Substitutions in an antibody Fv modelled against RuvC

RuvC is a bacterial crossover junction endodeoxyribonuclease that cleaves Holliday junctions. The site considered here is mostly helical, with a short stretch of strand and adjoining loops, and mixes nonpolar and polar side chains.

Target sequence: MTILGIDPGTNTTGFGIITWERNKVNWVASGTIELPEKETLARKLELIYDHVVDLAHTYKPNECAIENVFYSKNVKSALKLGHARAAAMLGALHKAVHISEYSPKDMKMAVVGNGNASKEQVQYMVKMVLGITKEMSFDESDALGLAICRAQRIKAPRASVSSWKAYIKAHPDRVKVK

Starting Fv: VH: QVQLQESGPGLVKPSETLSLTCTVSGFLLLLTGVHWVRQAPGKGLEWLGVIFYAGRTNYNTPFTSRLTISVDTSKNQFSLKLSSVTAADTAVYYCARFNGLALDHWGQGTLVTVSS VL: EIVLTQSPDFQSVTPKEKVTITCRASQSVSSFLHWYQQKPDQSPKLLIKHASTLESGIPSRFSGSGSGTDFTLTINSLEAEDAATYYCQQMYDHSFTFGQGTKLEIK

This is the structural model for those sequences.
């Protein structure tokens, strides 16, 4: 099974691709889609769509995990993120890829076991488990984290997700940094 | 509550393979790792290797030719095999859980003596 | 290969005194350095994670500081139960080495 993770953004969109076989998670590819500042929004969205279509064509993922839009006080930022997210979703759907959505807290819980984990902690875990030694941006590691989050949900059915949340609530000290 | 328990034979003959099992109880993350650490009598801690629940391994360089670490995820059971043992491999062997930062839970350890 | 060198190897100390143990890395480990306590015939116990974060259930008299190559474990008012061997460990990148240990005894 191949899982594509997408961390959408209008300046930088992160992507990560993993395989899930026999309880093993392997890194296949990851990176960022850099969008020129001077391009129009419409052109930026076209670039996101085209790159996601290319990723889906090249790696043939079964699943796409994408970050949910956070509701924020900055309406302009939320709207731009929503546009980038929609472009990425449409790119995956064009290739008939199944889409799952996860909050940042869901991803952090799956990767670190703490919904309030820092981006540094997420990146550390992703690199350590997948054996990645190259430098990567937080957008790239967050995208890989989303893909891992999906793999964990497939491995651990809905009842286990309940138990996982209960465990995190009962044992907050085990994943705290501060 | 996470608990780890090492098990295996306490005596192993030179040139044979040391084989240990770590049984882990409690809830596990997909990215949880189990480390193997040993301590020769009167000596310090020596890291041997890690296996993540997802199956990736990393071994301490001196042991790469002799060490195999594996996991059976259906049993939450982690195995260590060290081939071609000598008296220098006599130690207390620990398994310990990695949960994103450090080794926060340790087994009680099991003494393995390499002797004729 | 990252080598961790602890200082001192051994220290005999009086209760209520401040104790300082150092750990020096042969190259930067950022803040991925941890401290463990091991009492005789017991498993190691995590004290400090990520250079300075106190593990839950550990007395506040223990503290850690440093980053990069130089790290310090401090016991601000030594108790008799603190007699043990202390190890630093780095988990930077894919090597996970321990320091040689520092044994504390009570005078």
């Amino acid at each position: 099974m191949t899982i594509l993770g997408i961390d959408p953004g209008t300046n930088t969109t992160g992507f990560g691709i993993i395989t899930w076989e026999r309880n093993k998670v392997n890194w296949v590819a990851s990176g960022t889609i850099e969008l020129p500042e001077k391009e129009t929004l419409a052109r930026k969205l076209e670039l996101i769509y085209d790159h996601v279509v290319d990723l889906a064509h090249t790696y043939k993922p079964n699943e796409c995990a994408i970050e949910n839009v956070f509701y924020s006080k900055n309406v302009k930022s939320a709207l731009k993120l929503g546009h980038a997210r929609a472009a990425a979703m449409l790119g995956a759907l064009h290739k008939a890829v199944h889409i799952s959505e996860y909050s940042p807290k869901d991803m952090k819980m799956a990767v670190v076991g703490n919904g309030n984990a820092s981006k540094e902690q997420v990146q550390y875990m992703v690199k350590m488990v997948l054996g990645i030694t190259k430098e990567m941006s937080f957008d790239e590691s967050d995208a890989l984290g989303l893909a891992i989050c999906r793999a964990q949900r497939i491995k651990a059915p809905r009842a286990s997700v309940s138990s996982w949340k209960a465990y995190i609530k009962a044992h907050p000290d085990r994943v705290k940094v501060k | 509550q996470v608990q780890l328990q090492e098990s295996g034979p306490g005596l192993v003959k030179p040139s044979e393979t040391l084989s240990l099992t770590c049984t882990v109880s409690g809830f596990l993350l997909l990215l949880t790792g189990v480390h193997w650490v040993r301590q020769a009598p009167g000596k310090g801690l020596e890291w041997l290797g890690v296996i993540f629940y997802a199956g990736r391994t990393n071994y301490n360089t001196p042991f790469t030719s002799r060490l195999t670490i594996s996991v059976d995820t259906s049993k939450n059971q982690f195995s260590l095999k060290l081939s071609s043992v000598t008296a220098a491999d006599t130690a207390v062997y620990y398994c310990a859980r990695f949960n994103g930062l450090a080794l926060d839970h340790w087994g009680q350890g099991t003494l393995v003596t390499v002797s004729s | 290969e990252i080598v961790l060198t602890q200082s001192p190897d051994f220290q005999s100390v009086t209760p209520k005194e401040k104790v300082t143990i150092t750990c020096r890395a042969s190259q930067s480990v950022s803040s991925f350095l941890h401290w463990y306590q091991q009492k005789p015939d017991q498993s190691p116990k995590l004290l400090i994670k990520h250079a300075s974060t106190l593990e839950s259930g550990i007395p506040s008299r223990f503290s850690g500081s440093g980053s990069g190559t130089d790290f310090t474990l401090t016991i601000n008012s030594l108790e008799a139960e603190d007699a043990a061997t202390y190890y630093c460990q780095q988990m930077y990148d894919h090597s996970f080495t321990f320091g040689q240990g520092t044994k504390l005894e009570i005078k």

Numbering is sequential along each chain, and residues without a heavy-chain or light-chain label belong to the target. All structures and binding outcomes here are predicted, and none has been measured. Each mutant is compared with the parent sequence, meaning the best design up to that point.

Heavy-chain L29S in CDR-H1 and heavy-chain G55Q in CDR-H2 together improve the modelled interface greatly. The starting Fv cannot be placed reliably on the target, whereas this mutant can. Heavy-chain Q55 hydrogen-bonds to the backbone of target R22 and rests against K24, while heavy-chain S29 only grazes Q152. Either the new hydrogen bond or the removal of a poorly accommodated leucine could be responsible. Both substitutions enter the parent sequence.

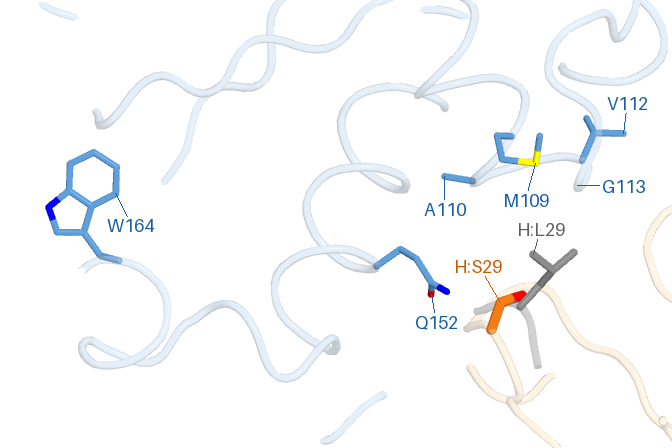
Heavy-chain L29S is shown with the old side chain in gray, the new one in orange and target residues, including A110, V112 and Q152, in blue. Dashes in these pictures mark polar contacts in a single prediction; the description keeps to bonds found in a majority of the models.

Heavy-chain F27S leaves the modelled interface about the same. This CDR-H1 phenylalanine makes only glancing contact with target Q152 and K155, and serine makes none that persists, so the ring appears to contribute little. The parent sequence is retained.

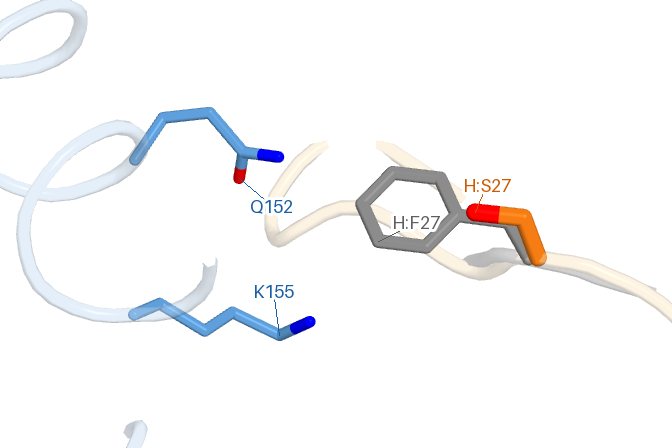
Heavy-chain F27S is shown with target Q152 and K155.

Combining heavy-chain R56T with light-chain H94S is expected neither to help nor to hurt. In CDR-H2, the arginine lies against target V129 and G131 and hydrogen-bonds to the L130 backbone. The shorter threonine still touches V129 and bonds to that residue's backbone instead, which may compensate. In CDR-L3, serine gives up the histidine's contact with M128. Neither substitution is kept.

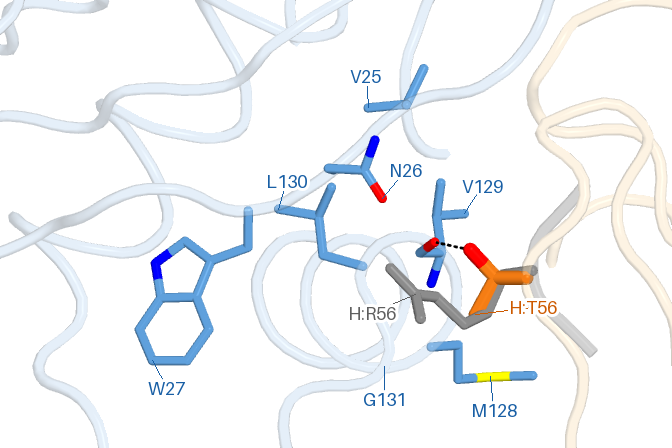
Heavy-chain R56T is shown with target residues including V129, L130 and G131.

With heavy-chain A54Y and Q55K, the modelled interface deteriorates sharply. In the parent sequence, heavy-chain A54 sits against target V25, their backbones hydrogen-bonded, and heavy-chain Q55 engages R22 and K24. The mutant has no reliable placement and is discarded. Tyrosine may be too large for so close an approach to the strand, or lysine may be repelled by R22 and K24.

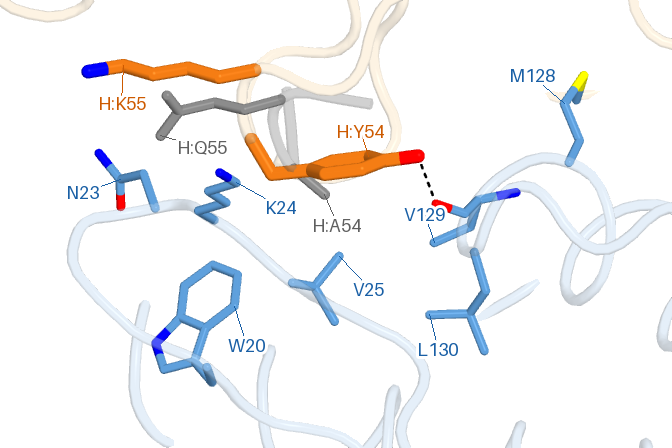
Heavy-chain A54Y and Q55K are shown with target residues including N23, K24 and V25.

Heavy-chain L30H and R56L are expected to hurt severely. The original CDR-H1 leucine contacts target N23, A151, Q152 and K155, and its backbone hydrogen-bonds to Q152. A polar histidine may fit there poorly, while leucine in CDR-H2 cannot reproduce the arginine's side-chain hydrogen bonding. The mutant yields no dependable structure against which to check either idea, and it is set aside.

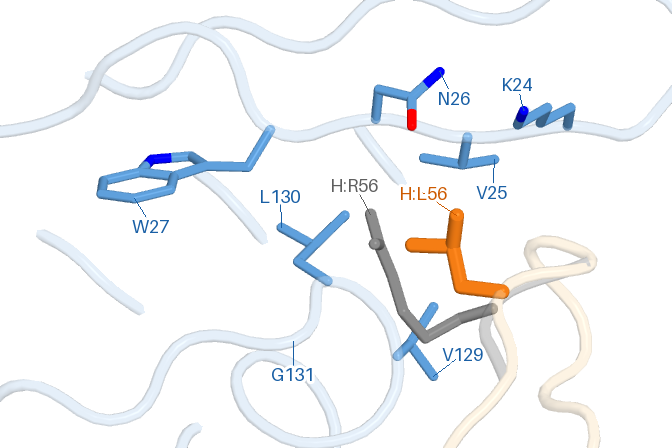
Heavy-chain R56L is laid onto the earlier design's pose, with target residues including V129, L130 and G131.

The single substitution heavy-chain L31M improves the modelled interface by a large margin. Both side chains reach from CDR-H1 to the same hydrophobic patch of target V111, M125, V129 and I148, and elsewhere heavy-chain Y53 gains contact with N23. These contacts hardly explain the size of the effect, although flexible, unbranched methionine may fit the patch more closely than leucine. This mutant becomes the parent sequence.

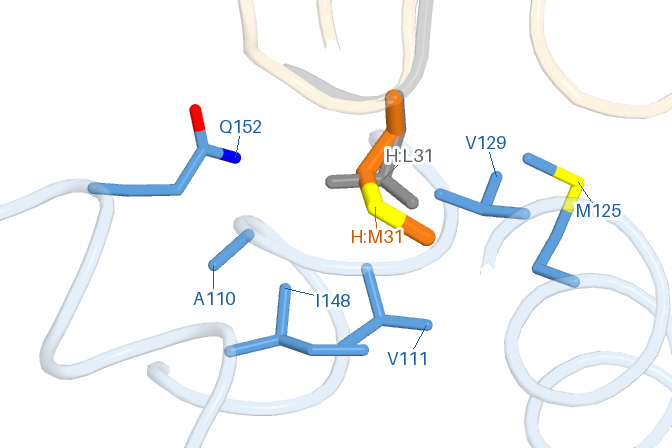
Heavy-chain L31M is shown with target residues including V111, M125, V129 and I148.

When heavy-chain S29H is paired with light-chain Y92F, the modelled interface deteriorates. Histidine brushes target A110 and K155 as well as Q152 without settling against any of them, and heavy-chain Y53 loses N23. In CDR-L3, phenylalanine grazes Y124 just as tyrosine does. Added bulk in CDR-H1 may disturb the neighbouring loop, though the missing hydroxyl could also matter. The pair is dropped.

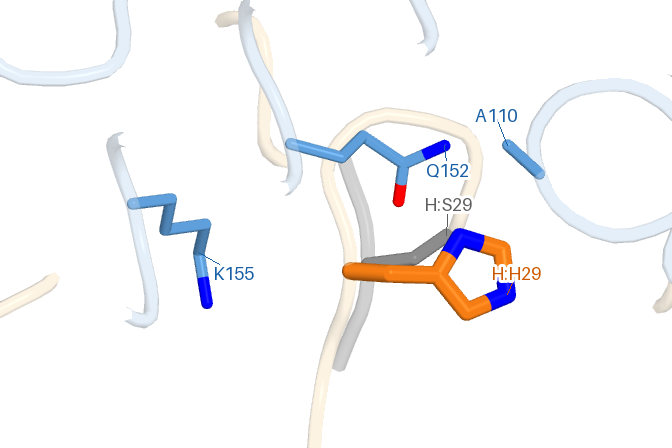
Heavy-chain S29H is shown with target A110, Q152 and K155.

Heavy-chain Q55G and light-chain E55Q make no appreciable difference to the modelled interface and are not adopted. Glycine forfeits the contacts with target R22 and K24, and the light-chain position, in CDR-L2, has no lasting contact in either form. Heavy-chain L101 gains V112, Y124 and M125, while heavy-chain R56 loses V129. The heavy-chain glutamine thus seems dispensable here, which indirectly suggests that heavy-chain L29S matters more in the first mutant.

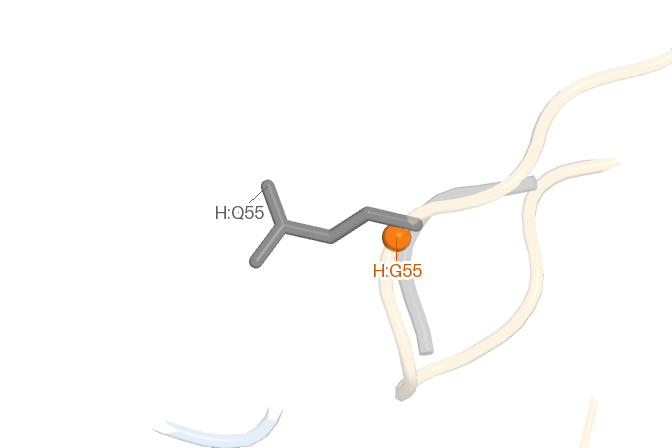
Heavy-chain Q55G is shown with the old binder laid onto the new pose and no target residue near enough to draw.

The combination of heavy-chain M31F and Q55I is expected to hurt. Phenylalanine keeps the methionine's hydrophobic partners and adds target A110, while isoleucine lies against N23 and K24 without the hydrogen bond to R22. Heavy-chain L30 gains I148, and heavy-chain R56 loses V129. The rigid ring may fit less well despite touching more residues, but its effect cannot be separated from the isoleucine's. The parent sequence stands.

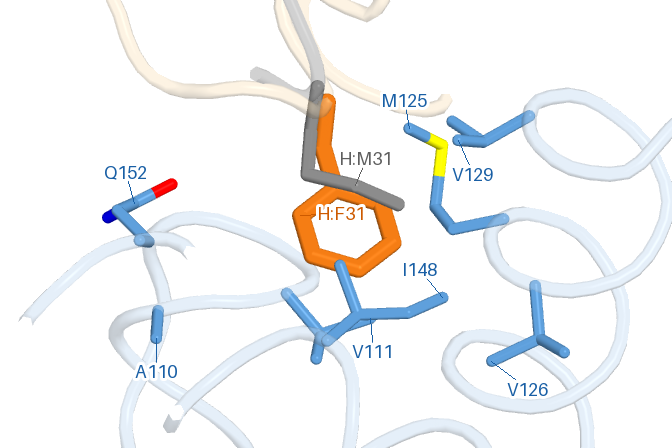
Heavy-chain M31F is shown with target residues including A110, V111, M125 and I148.

After light-chain F32W and H94P, the modelled interface is essentially unchanged. In CDR-L1, tryptophan preserves the phenylalanine's contact with target Y124 and extends to Q121, whereas proline in CDR-L3 loses the histidine's contacts with M128 and G131. Both changes may be minor, or they may cancel. Neither is carried forward.

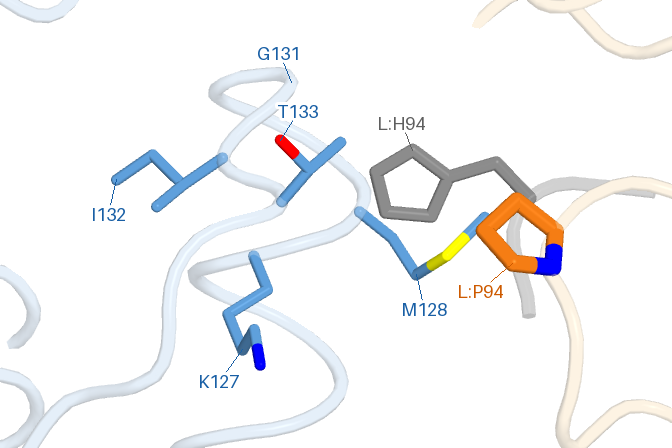
Light-chain H94P is shown with target residues including K127, M128 and G131.

Heavy-chain M31Y with Q55E is expected to hurt greatly and is not retained. Tyrosine lies along target A110, V111, V112 and G113, abandoning M125, V129 and I148, perhaps because its hydroxyl is costly to bury in that patch. Glutamate loses R22 and K24 and only skims N23. Heavy-chain R56 gains a hydrogen bond to the V25 backbone, but heavy-chain L30, F52 and A54 lose their respective interactions with A151, V129 and V25, suggesting that both loops shift.

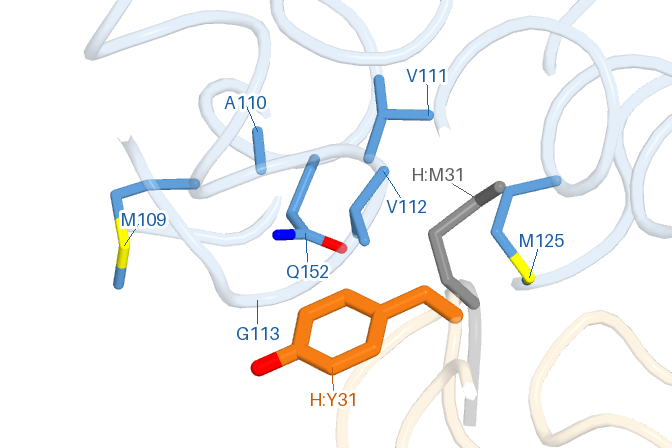
Heavy-chain M31Y is shown with target residues including A110, V111, V112 and G113.

Light-chain F96P alone causes the modelled interface to deteriorate. The CDR-L3 phenylalanine rests on target M128, whereas proline merely brushes Y124. Backbone hydrogen bonds from light-chain M91 to Y124 and heavy-chain A54 to V25 disappear, as does the contact of heavy-chain Q55 with K24. New bonds from heavy-chain R56 to V129 and light-chain D93 to Y124 apparently do not compensate. Losing the ring is a likely cause, and proline may also distort the loop. The parent sequence keeps phenylalanine.

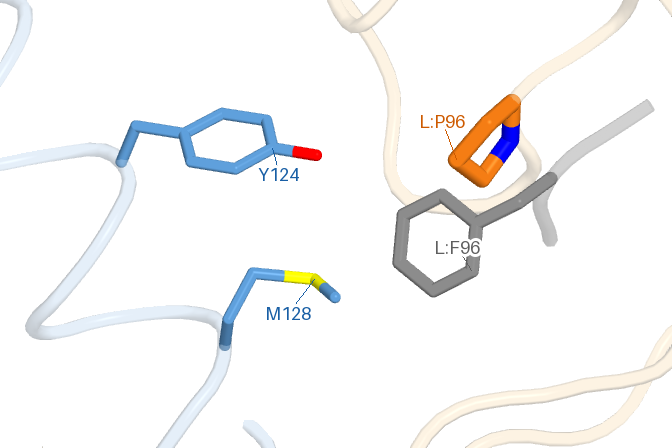
Light-chain F96P is shown with target Y124 and M128.

With heavy-chain S29H and Y53N, the modelled interface deteriorates severely. Histidine sits more firmly against target Q152 than serine does, but asparagine retains little of the tyrosine's contact with N23. Heavy-chain L30 and A54 lose their backbone hydrogen bonds to Q152 and V25, respectively. A larger residue in CDR-H1 and a smaller one in CDR-H2 may each unseat the adjacent backbone. The mutant is discarded.

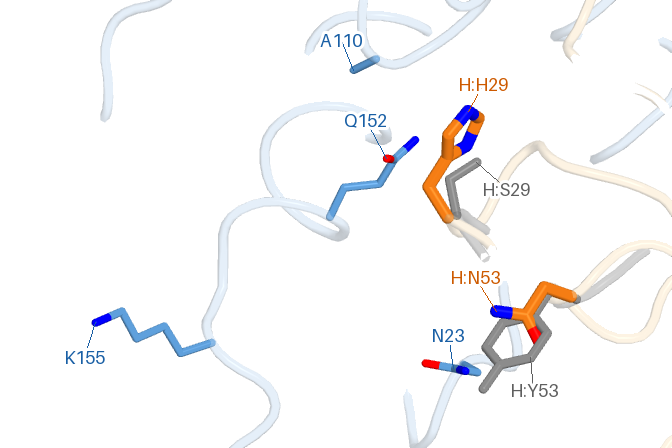
Heavy-chain S29H and Y53N are shown with target N23, A110, Q152 and K155.

Heavy-chain R56Q together with G100D is expected to help. The CDR-H3 glycine only skims target V112, Y124 and M125, whereas aspartate forms a backbone-to-backbone hydrogen bond with V112 and both touches and hydrogen-bonds to N114. Glutamine keeps the arginine's contact with V129 but not its bond to L130. Heavy-chain L101 and light-chain M91 gain packing against Y124, and light-chain F32 against Q121, while heavy-chain A54 loses its bond to V25 and heavy-chain Q55 its contact with K24. Polar anchoring of CDR-H3 plausibly explains the gain, although neither substitution is tested alone. Both join the parent sequence.

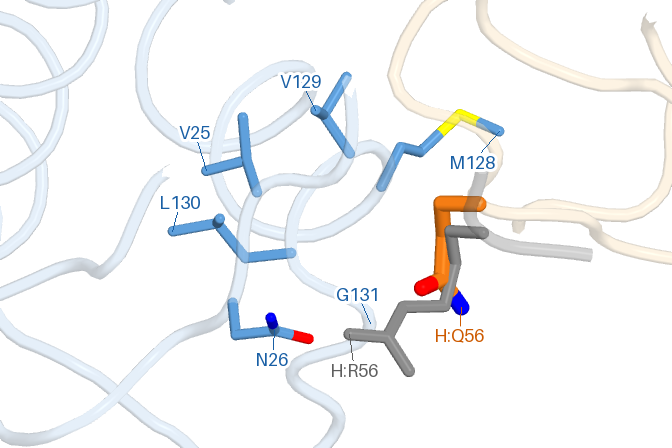
Heavy-chain R56Q is shown with target residues including V129, L130 and G131.

Light-chain Y92L and F96N, both in CDR-L3, are expected to hurt and are not kept. Leucine, like tyrosine, scarcely reaches target Y124. Asparagine loses the phenylalanine's contact with M128, and light-chain M91 no longer lies against Y124. Taken with light-chain F96P, this suggests that M128 favors a large nonpolar partner here.

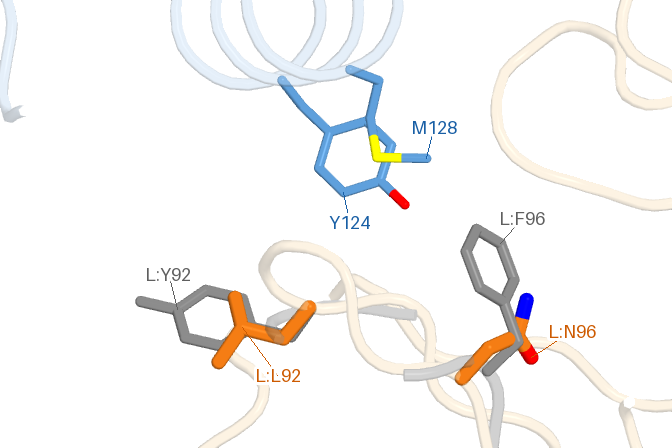
Light-chain F96N and Y92L are shown with target Y124 and M128.

In the mutant carrying heavy-chain F98S and light-chain F32Y, the modelled interface deteriorates. Serine removes a CDR-H3 ring from target M125. Tyrosine touches Q121 and hydrogen-bonds to its backbone but lacks the phenylalanine's contacts with E120 and Y124. CDR-H1 gains contacts at K155 and A156, while hydrogen bonds from heavy-chain S29 to Q152 and heavy-chain T73 to N23 are lost, along with light-chain M91 packing against Y124. Poorer coverage of Y124 and M125 may outweigh the gains, and the parent sequence is unchanged.

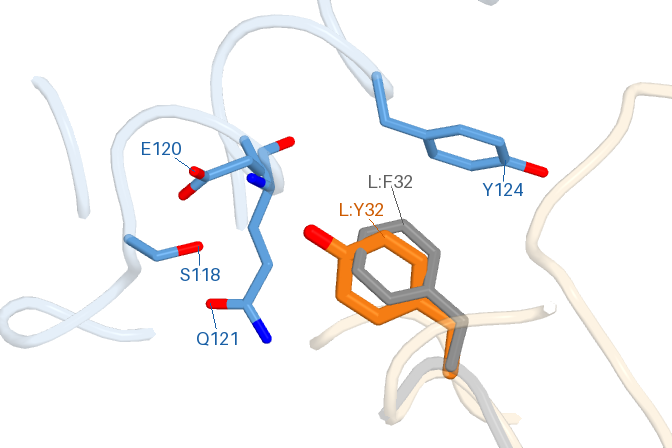
Light-chain F32Y is shown with target S118, E120, Q121 and Y124.

Heavy-chain N58Y and light-chain M91V improve the modelled interface. The CDR-H2 asparagine hardly reaches target M128, whereas tyrosine lies against it and hydrogen-bonds to its backbone, a dual role suited to a ring bearing a hydroxyl. In CDR-L3, valine keeps the backbone hydrogen bond to Y124 but not the methionine's packing. Heavy-chain F98 gains Y124, while heavy-chain L30 loses its bond to Q152 and light-chain F32 loses Q121. Fuller engagement of M128 may explain the result, though valine could contribute. Both substitutions are kept.

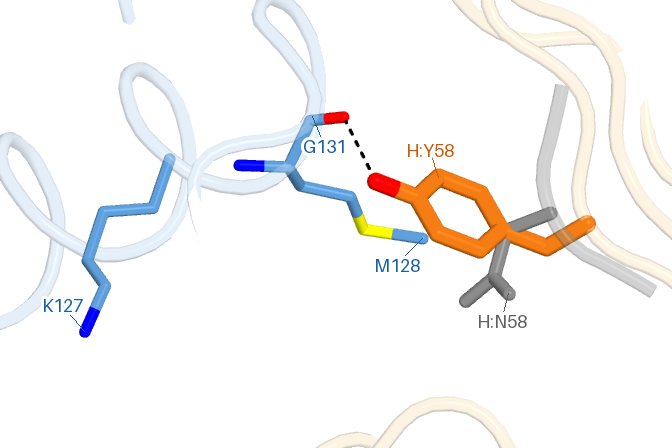
Heavy-chain N58Y is shown with target K127, M128 and G131.

This mutant is the best design overall, carrying heavy-chain L29S, L31M, G55Q, R56Q, N58Y and G100D and light-chain M91V. Its interface is predicted with confidence and is greatly improved over the start.

Final Fv: VH: QVQLQESGPGLVKPSETLSLTCTVSGFLSLMTGVHWVRQAPGKGLEWLGVIFYAQQTYYNTPFTSRLTISVDTSKNQFSLKLSSVTAADTAVYYCARFNDLALDHWGQGTLVTVSS VL: EIVLTQSPDFQSVTPKEKVTITCRASQSVSSFLHWYQQKPDQSPKLLIKHASTLESGIPSRFSGSGSGTDFTLTINSLEAEDAATYYCQQVYDHSFTFGQGTKLEIK

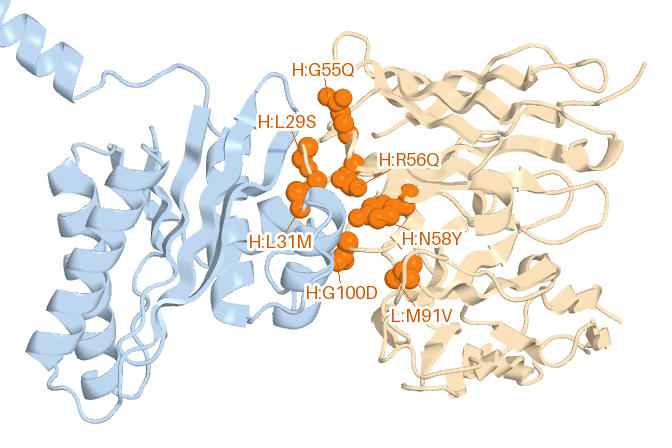
The final complex is shown with the target in pale blue, the binder in pale orange and side chains that differ from the start as orange spheres.

The predictions favor a binder that covers target Y124, M125, M128 and V129 with well-fitted nonpolar side chains. Methionine is preferred at heavy-chain position 31, where it also reaches V111 and I148. Aromatic rings supply much of the remaining cover, with heavy-chain F52 and Y58 and light-chain F96 on M128, and heavy-chain F98 and light-chain F32 on Y124, supported by heavy-chain L101. Around this core, the favored design places heavy-chain L30 against W20 and A151, heavy-chain Y53 against N23, and the hydrogen-bonding side chains of heavy-chain D100 and light-chain H50 at N114 and Q121, respectively.

Heavy-chain positions 27, 55 and 56 and light-chain position 94 tolerate at least some replacements. The predictions disfavor removing the ring of light-chain F96. On the less certain evidence of paired substitutions, they also disfavor bulk at heavy-chain positions 29 and 54, histidine at heavy-chain position 30, aromatic rings at heavy-chain position 31, and small polar replacements for heavy-chain Y53 and F98.